Interviewer: The target is a BrnT family toxin from Betaproteobacteria: MAAALEWDSAVIWPDTRRQYGEPRMAAIGYIGLRLYYVVFVDRAESRRVISLRKANQREVKRYAEA

The starting antibody Fv, numbered sequentially along each chain, is: VH: QVQLQQSGAELVRPGTSVKVSCKASGYTFTSYFMQWIKQRPGQGLEWIGVIFPGYDLTDYNANFKGKATLTADKSSSIVYMQLSSLTSDDSAVYFCARTASLKEPFIEYWGQGTTLTVSS VL: DVVMTQTPLSLPVSLGDQASISCSSSQSVILRGGQIGLHWYLQKPGQSPKLLIYKLSNRASGVPDRFSGSGSGTYFTLKISRVEAEDLGVYFCSQDSQSPDTFGGGTKLEIK

Modelled complex:
Amino acid sequence: MAAALEWDSAVIWPDTRRQYGEPRMAAIGYIGLRLYYVVFVDRAESRRVISLRKANQREVKRYAEA
Amino acid sequence: QVQLQQSGAELVRPGTSVKVSCKASGYTFTSYFMQWIKQRPGQGLEWIGVIFPGYDLTDYNANFKGKATLTADKSSSIVYMQLSSLTSDDSAVYFCARTASLKEPFIEYWGQGTTLTVSS
Amino acid sequence: DVVMTQTPLSLPVSLGDQASISCSSSQSVILRGGQIGLHWYLQKPGQSPKLLIYKLSNRASGVPDRFSGSGSGTYFTLKISRVEAEDLGVYFCSQDSQSPDTFGGGTKLEIK
């Protein structure tokens, strides 16, 4: 699943909304034809997806403007 | 052959909860989105939410946040939808549904539907 | 949310007639690469919906060529060139270009 998202073209930023033990990142990127919003954490050798959902209108606009 | 087999009809009282199941077969359960759709009598279709069983990740229509909860049992290939605090507005037929593929977002496979009747 | 509006609500026909069902969206329904996230489903009496047309104009497997989809911008049309008894039921359009996925209110195709 995480490999299906096109990370090279994703728009990525830090998720600073909540304080957690590990730093969290947010992304908007394609899986196939549709944009998704993802929260993830990078670790030394891996990327752990914490949440994944279909992008809403605001997020689609954010991706288009990046 | 992709098949989605849903649990049977439910007759329940207002204020209670109900759990509807959708058993998937004929594909790799953990590799596809599973969606839920509501159809009230004489009305259109309304998207409830989606689960990705491989990561146990969920997303919901704002209209169903706090109403619906989606979970999955990977060992049995079953998705569950729990509906809470039931009212007569929850009386409907509920469908589980799978997209054509991971990369094609349109729905191609539908369960047979589960009728929920909320009656005092 | 993207509002999908279908007309008419009921479409009485005689067998062999041409039928035309309209669907409009409150905003653009574009997917990656300009593909159109507009789909059509048929729900026959007592059955689940079934996919008819995906991404504007592509017929699903087993769907007869008397069904065609077209449109541009925010206005879309499903046409049935010669209605048969098996075509009766409720037709829904849908969009999946942005969350939440939304459906039109349905059009009931029925015999006069």

Designer: All structures and binding outcomes here are computed predictions, not assay measurements.

Interviewer: After light-chain Leu31→Asp + Arg32→Phe, does the binder attach better?

Designer: No, it is predicted to attach less well. Both CDR-L1 residues originally touch target Leu33, and Arg32 also forms a salt bridge with target Glu6. The variant has no reliable pose, perhaps because it loses that bridge and puts charge against a hydrophobic side chain.

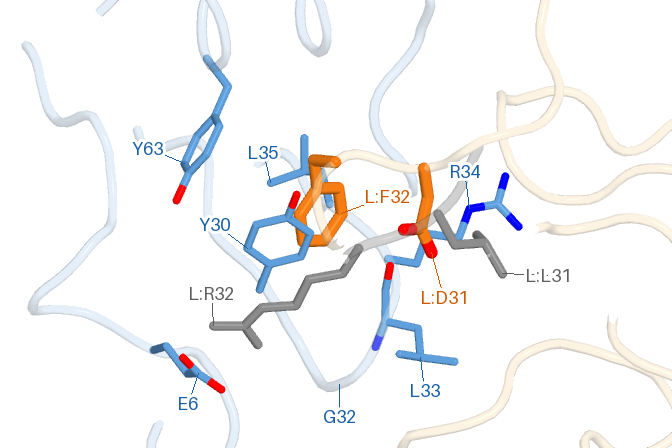
Light-chain Leu31→Asp + Arg32→Phe overlaid on the earlier pose near target Glu6 and Leu33, with old side chains gray, new ones orange and target residues blue. Each close-up shows one of several predicted models, with close polar atoms joined by dashes; some don't hold up in repeat predictions, and the text doesn't count them.

Interviewer: If the incumbent acquires heavy-chain Leu57→Ile + Asp59→Arg, which way does binding move?

Designer: Downward, the predictions say. In CDR-H2, Leu57 rests on target Ser51 and Leu52, and Asp59 on target Arg53. The variant's placement is uncertain; an arginine facing another arginine may be repelled.

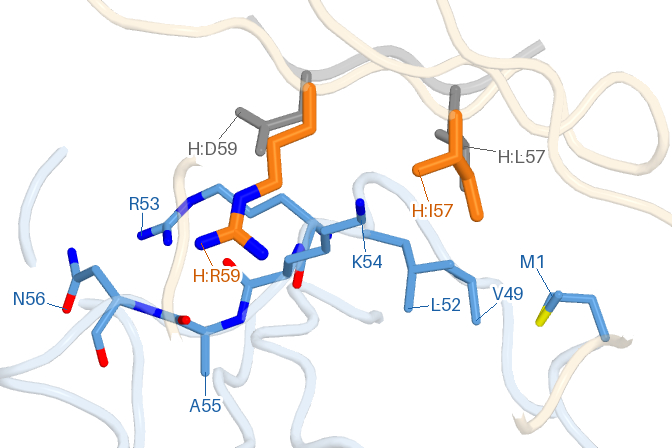
Heavy-chain Leu57→Ile + Asp59→Arg overlaid on the earlier pose near target Leu52 and Arg53.

Interviewer: Does heavy-chain Thr58→Tyr + light-chain Gln27→Glu bind more tightly?

Designer: No, predicted binding is essentially unchanged. In CDR-L1, glutamate keeps glutamine's hydrogen bond to target Gln57, while the CDR-H2 tyrosine gives up only a faint contact with target Leu52. The incumbent stays.

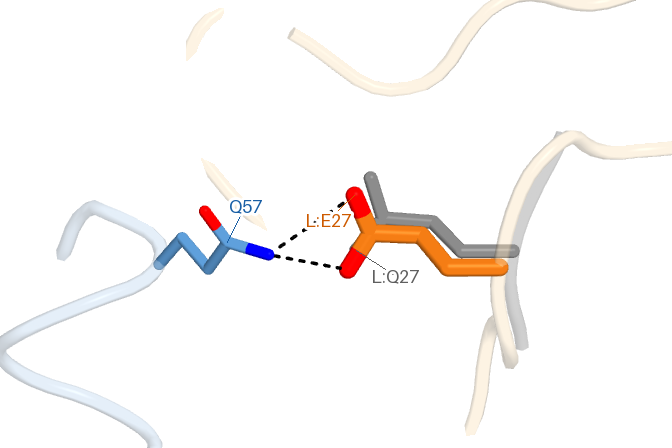
Light-chain Gln27→Glu beside target Gln57.

Interviewer: Verdict on heavy-chain Lys103→Asp + light-chain Gln35→Asp?

Designer: Detrimental, as modelled. Lys103 in CDR-H3 touches target Gln-free loop residue Gly32 and makes a backbone hydrogen bond with target Leu33, which Gln35 in CDR-L1 also contacts. No dependable pose emerges, possibly because two acids crowd a nonpolar patch.

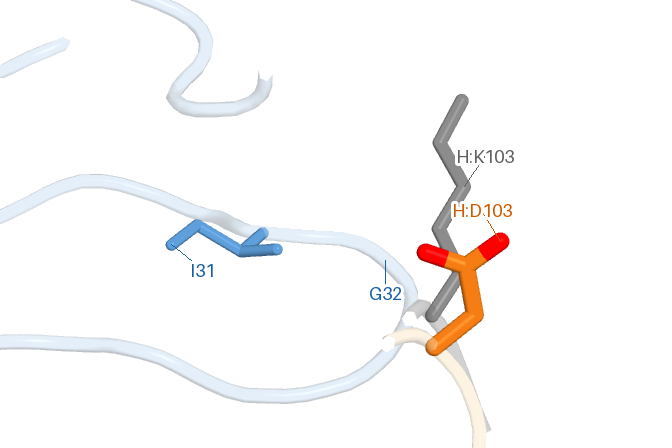
Heavy-chain Lys103→Asp near target Ile31 and Gly32.

Interviewer: Will heavy-chain Leu102→Phe + light-chain Arg32→Ile engage the target more strongly?

Designer: No, less strongly, by prediction, and without a clear pose. Leu102 in CDR-H3 lies against target Ile31. Phenylalanine remains hydrophobic, but isoleucine cannot reproduce Arg32's salt bridge to target Glu6, a plausible cause.

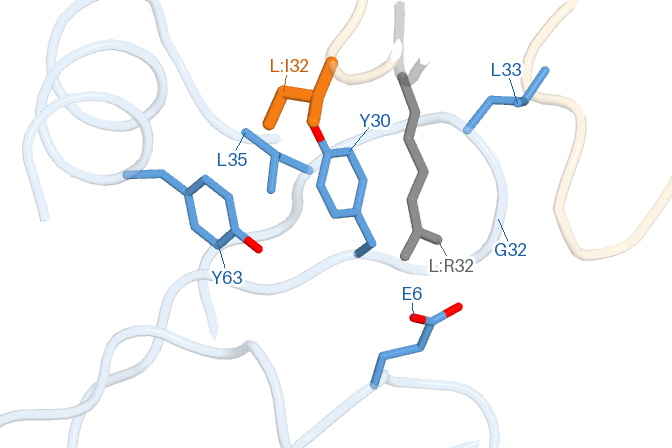
Light-chain Arg32→Ile overlaid on the earlier pose near target Glu6, Tyr30 and Leu33.

Interviewer: Does heavy-chain Tyr55→Gly + Leu102→Ile improve attachment?

Designer: No, the model has it about as before. Glycine in CDR-H2 loses the tyrosine's contact with target Met1, and isoleucine only grazes target Ala4 and Ile31. Neither original contact seems essential, and the incumbent remains.

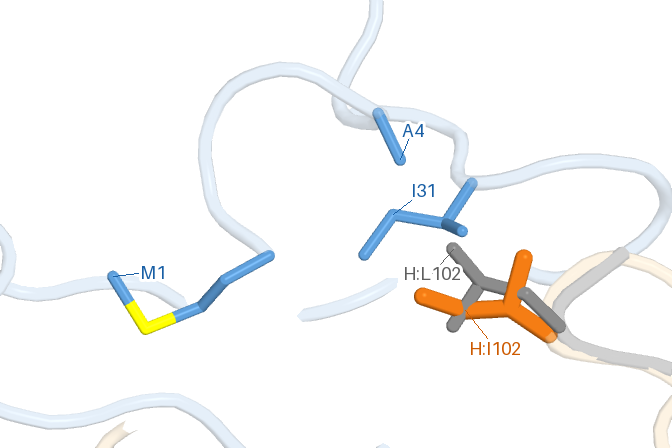
Heavy-chain Leu102→Ile near target Ala4 and Ile31.

Interviewer: Suppose the incumbent gains heavy-chain Phe52→Leu + Asp59→Lys. Where does binding go?

Designer: Downward, most likely, with no convincing modelled pose. CDR-H2 loses the ring that touches target Met1, and again a positive charge replaces the acid beside target Arg53. Repulsion fits both variants at 59, though neither isolates it.

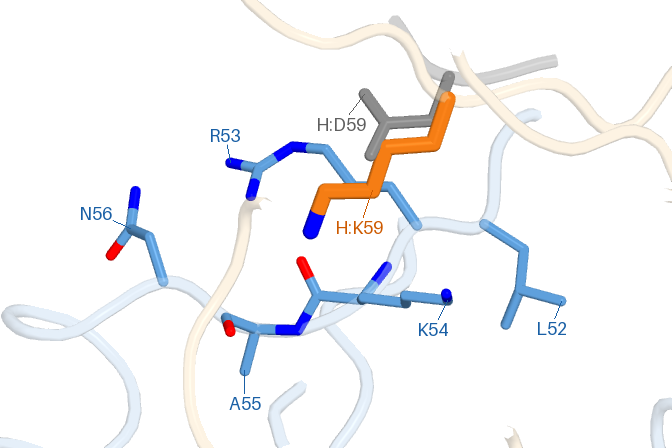
Heavy-chain Asp59→Lys overlaid on the earlier pose near target Arg53 and Lys54.

Interviewer: Is heavy-chain Phe33→Leu + Lys103→Asp a tighter binder?

Designer: No, computed binding is about the same, so neither is kept. Phe33 in CDR-H1 contacts target Met1, Tyr36 and Leu52. Leucine merely brushes Tyr36, but heavy-chain Phe52 picks up Tyr36 and Leu52, perhaps compensating. Asp103 retains lysine's contacts, including the backbone bond, which shifts suspicion for the earlier loss toward light-chain Gln35→Asp.

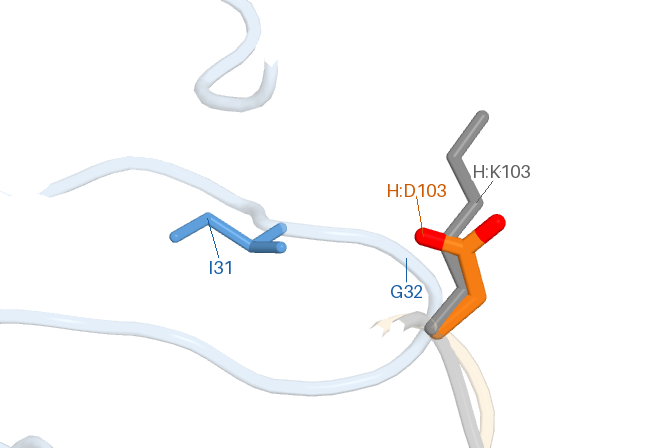
Heavy-chain Lys103→Asp beside target Ile31 and Gly32.

Interviewer: Your verdict on heavy-chain Phe52→Trp + light-chain Arg32→Ser + Asp101→Trp?

Designer: Predicted to be detrimental, with the pose unresolved. The ring by target Met1 grows, Arg32's bridge to target Glu6 goes, and CDR-L3 loses Asp101's bridges to target Arg34 and Lys54. Losing those charge pairs could explain it.

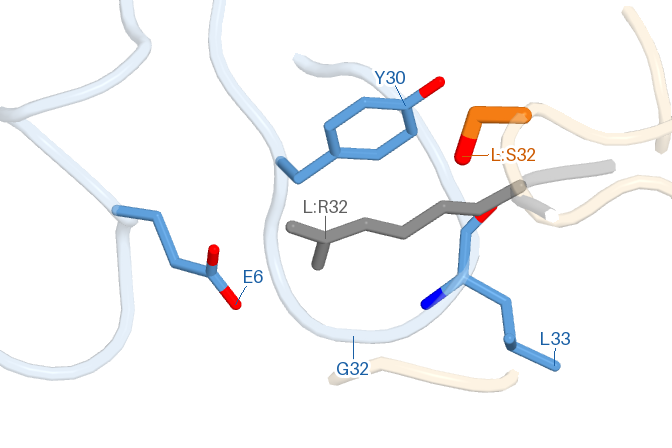
Light-chain Arg32→Ser overlaid on the earlier pose near target Glu6 and Leu33.

Interviewer: Will heavy-chain Thr58→Ser + light-chain Gln98→Pro strengthen engagement?

Designer: Yes, it is expected to engage more strongly, and this becomes the incumbent. Serine still skims target Leu52, and proline in CDR-L3 keeps the contact with target Gln57. Neighboring light-chain Ser97 gains a hydrogen bond to target Arg34 involving the backbone. Proline may steady the loop, but the two replacements share the credit.

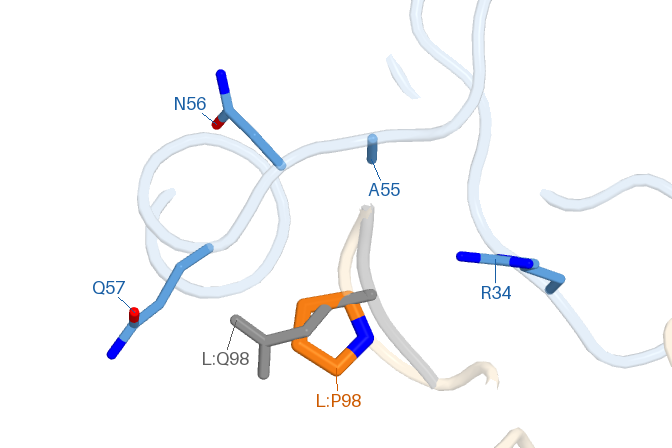
Light-chain Gln98→Pro near target Arg34, Asn56 and Gln57.

Interviewer: With heavy-chain Phe52→Tyr + light-chain Leu31→Pro, does it attach better?

Designer: No, far less well in the prediction, which settles on no pose. Tyrosine adds a hydroxyl to the ring touching target Met1. Proline replaces a leucine lying against target Leu33 and might distort CDR-L1 just beside Arg32.

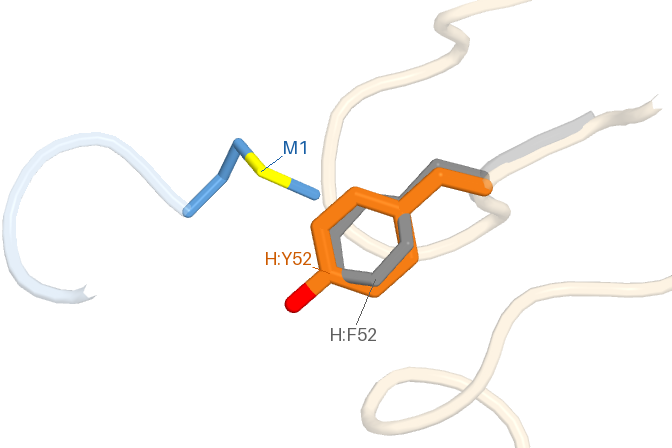
Heavy-chain Phe52→Tyr overlaid on the earlier pose near target Met1.

Interviewer: If the incumbent takes heavy-chain Phe33→Leu + light-chain Ser99→Leu, which way does binding move?

Designer: Sharply downward, as computed, with no trustworthy pose. Ser99 in CDR-L3 sits against target Lys54 and shares a backbone hydrogen bond with target Ala55. Since Phe33→Leu was tolerated in another pairing, leucine's bulk at 99 is the likelier problem.

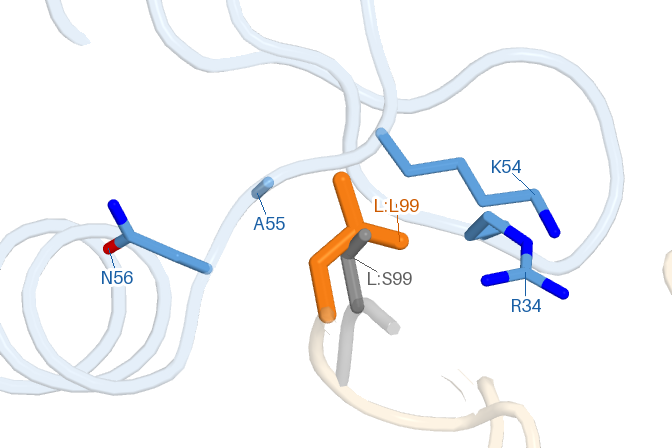
Light-chain Ser99→Leu near target Lys54 and Ala55.

Interviewer: Does heavy-chain Asp59→Tyr + Lys103→Gln bind more tightly?

Designer: No, predicted binding is much weaker and the placement unclear. Position 103, by target Gly32, has already accepted aspartate, so I suspect the change beside target Arg53. Tyrosine is neutral, suggesting that losing the small acid matters even without repulsion.

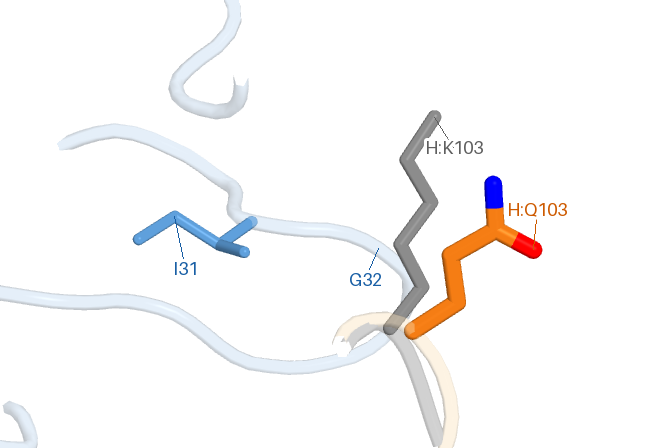
Heavy-chain Lys103→Gln overlaid on the earlier pose near target Ile31 and Gly32.

Interviewer: Verdict on heavy-chain Thr99→Asp + Ala100→Pro + Ser101→Leu?

Designer: Beneficial, as modelled, and all three carry forward. None of the original CDR-H3 trio has a steady target contact. Now Asp99 forms a salt bridge with target Arg34, Pro100 grazes that arginine, and Leu101 lightly touches target Ala3, Gly32 through Arg34, and Tyr36.

The pose also shifts. Heavy-chain Phe33 and Phe52 leave target Met1, and target Leu52 trades Phe33 for Phe52 and heavy-chain Tyr55, which also reaches target Val49. The new charge pair is an appealing explanation, but it is not isolated.

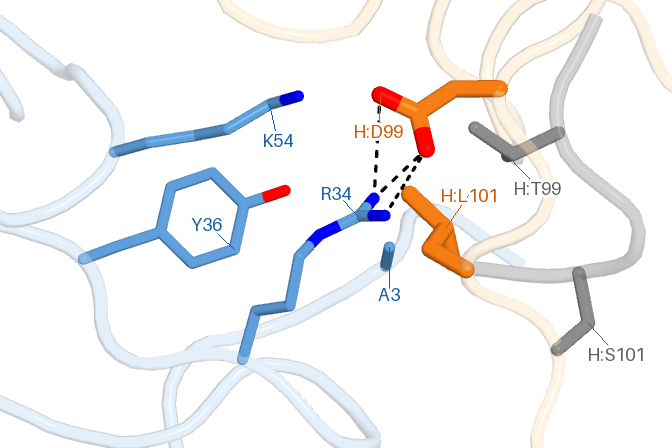
Heavy-chain Thr99→Asp and Ser101→Leu near target Arg34 and Tyr36, with the old binder overlaid on the new pose.

Interviewer: Will heavy-chain Leu102→Tyr + light-chain Leu31→Val make it engage more strongly?

Designer: Yes, more strongly by prediction, making this the incumbent. In the shifted pose Leu102 has no lasting contact, whereas tyrosine reaches target Leu33. Valine keeps its own hold on that leucine, and heavy-chain Phe52 gains target Arg53. Fuller hydrophobic cover of Leu33 plausibly helps.

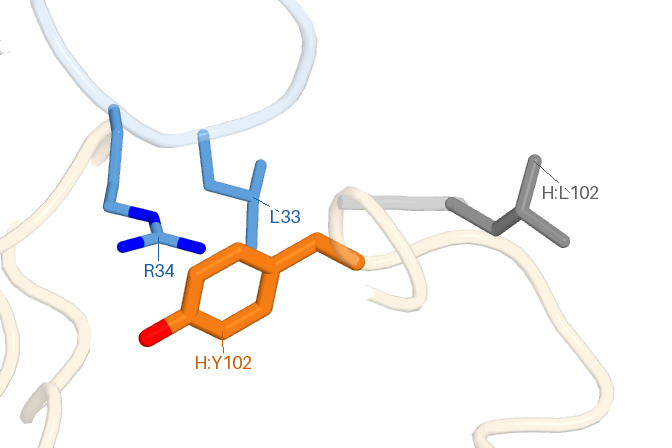
Heavy-chain Leu102→Tyr beside target Leu33 and Arg34.

Interviewer: After heavy-chain Phe52→Tyr + Asp99→Asn, is attachment better?

Designer: No, it is predicted to be far poorer, with no reliable pose. Phe52 now nestles against target Tyr36, Leu52 and Arg53, where a hydroxyl may fit badly. Asparagine keeps aspartate's shape but lacks the charge to pair with target Arg34. Either could be responsible.

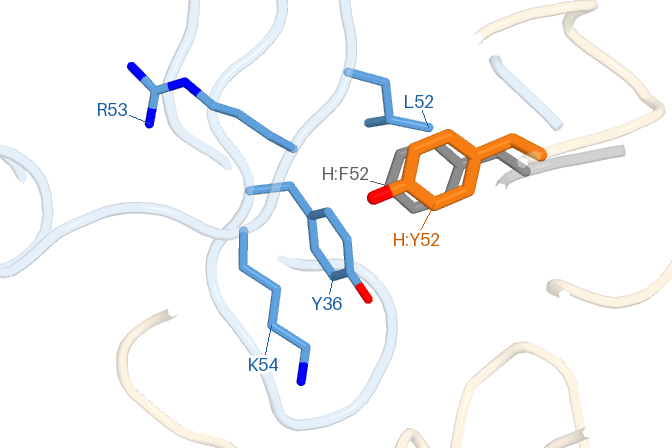
Heavy-chain Phe52→Tyr near target Tyr36, Leu52 and Arg53.

Interviewer: Which design is best overall?

Designer: The one carrying heavy-chain Thr58→Ser + Thr99→Asp + Ala100→Pro + Ser101→Leu + Leu102→Tyr and light-chain Leu31→Val + Gln98→Pro. It is predicted to bind far better than the start, with moderate confidence in its interface.

Its sequence is: VH: QVQLQQSGAELVRPGTSVKVSCKASGYTFTSYFMQWIKQRPGQGLEWIGVIFPGYDLSDYNANFKGKATLTADKSSSIVYMQLSSLTSDDSAVYFCARDPLYKEPFIEYWGQGTTLTVSS VL: DVVMTQTPLSLPVSLGDQASISCSSSQSVIVRGGQIGLHWYLQKPGQSPKLLIYKLSNRASGVPDRFSGSGSGTYFTLKISRVEAEDLGVYFCSQDSPSPDTFGGGTKLEIK

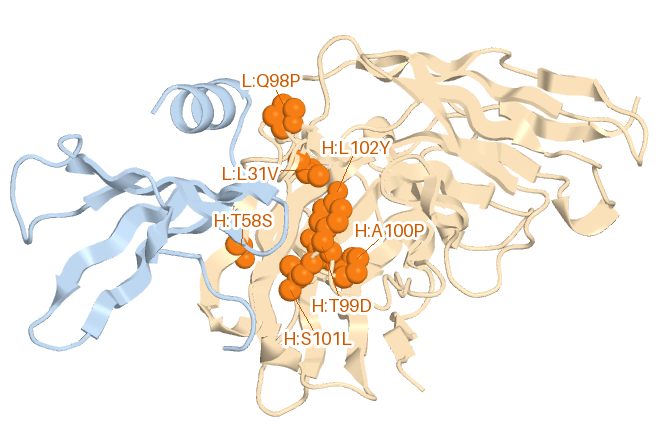
The final complex, target pale blue and binder pale orange, with side chains that differ from the start as orange spheres.

Interviewer: What does this target want from a binder?

Designer: The predictions favor acids facing its basic stretch: heavy-chain Asp99 at target Arg34, light-chain Asp101 at target Arg34 and Lys54, and heavy-chain Asp59 beside target Arg53. Light-chain Arg32 supplies the opposite charge for target Glu6.

They also favor hydrophobic cover for target Leu33, from light-chain Val31 and heavy-chain Tyr102, and heavy-chain Phe52 against target Tyr36 and Leu52. In CDR-L3, Pro98 and a small Ser99 suit target Lys54 through Gln57.

They disfavor removing those charges, replacing heavy-chain Phe52, adding acids to CDR-L1 beside target Leu33, and putting proline at light-chain 31 or bulk at light-chain 99. Because every variant combines replacements, each single-position preference remains an inference.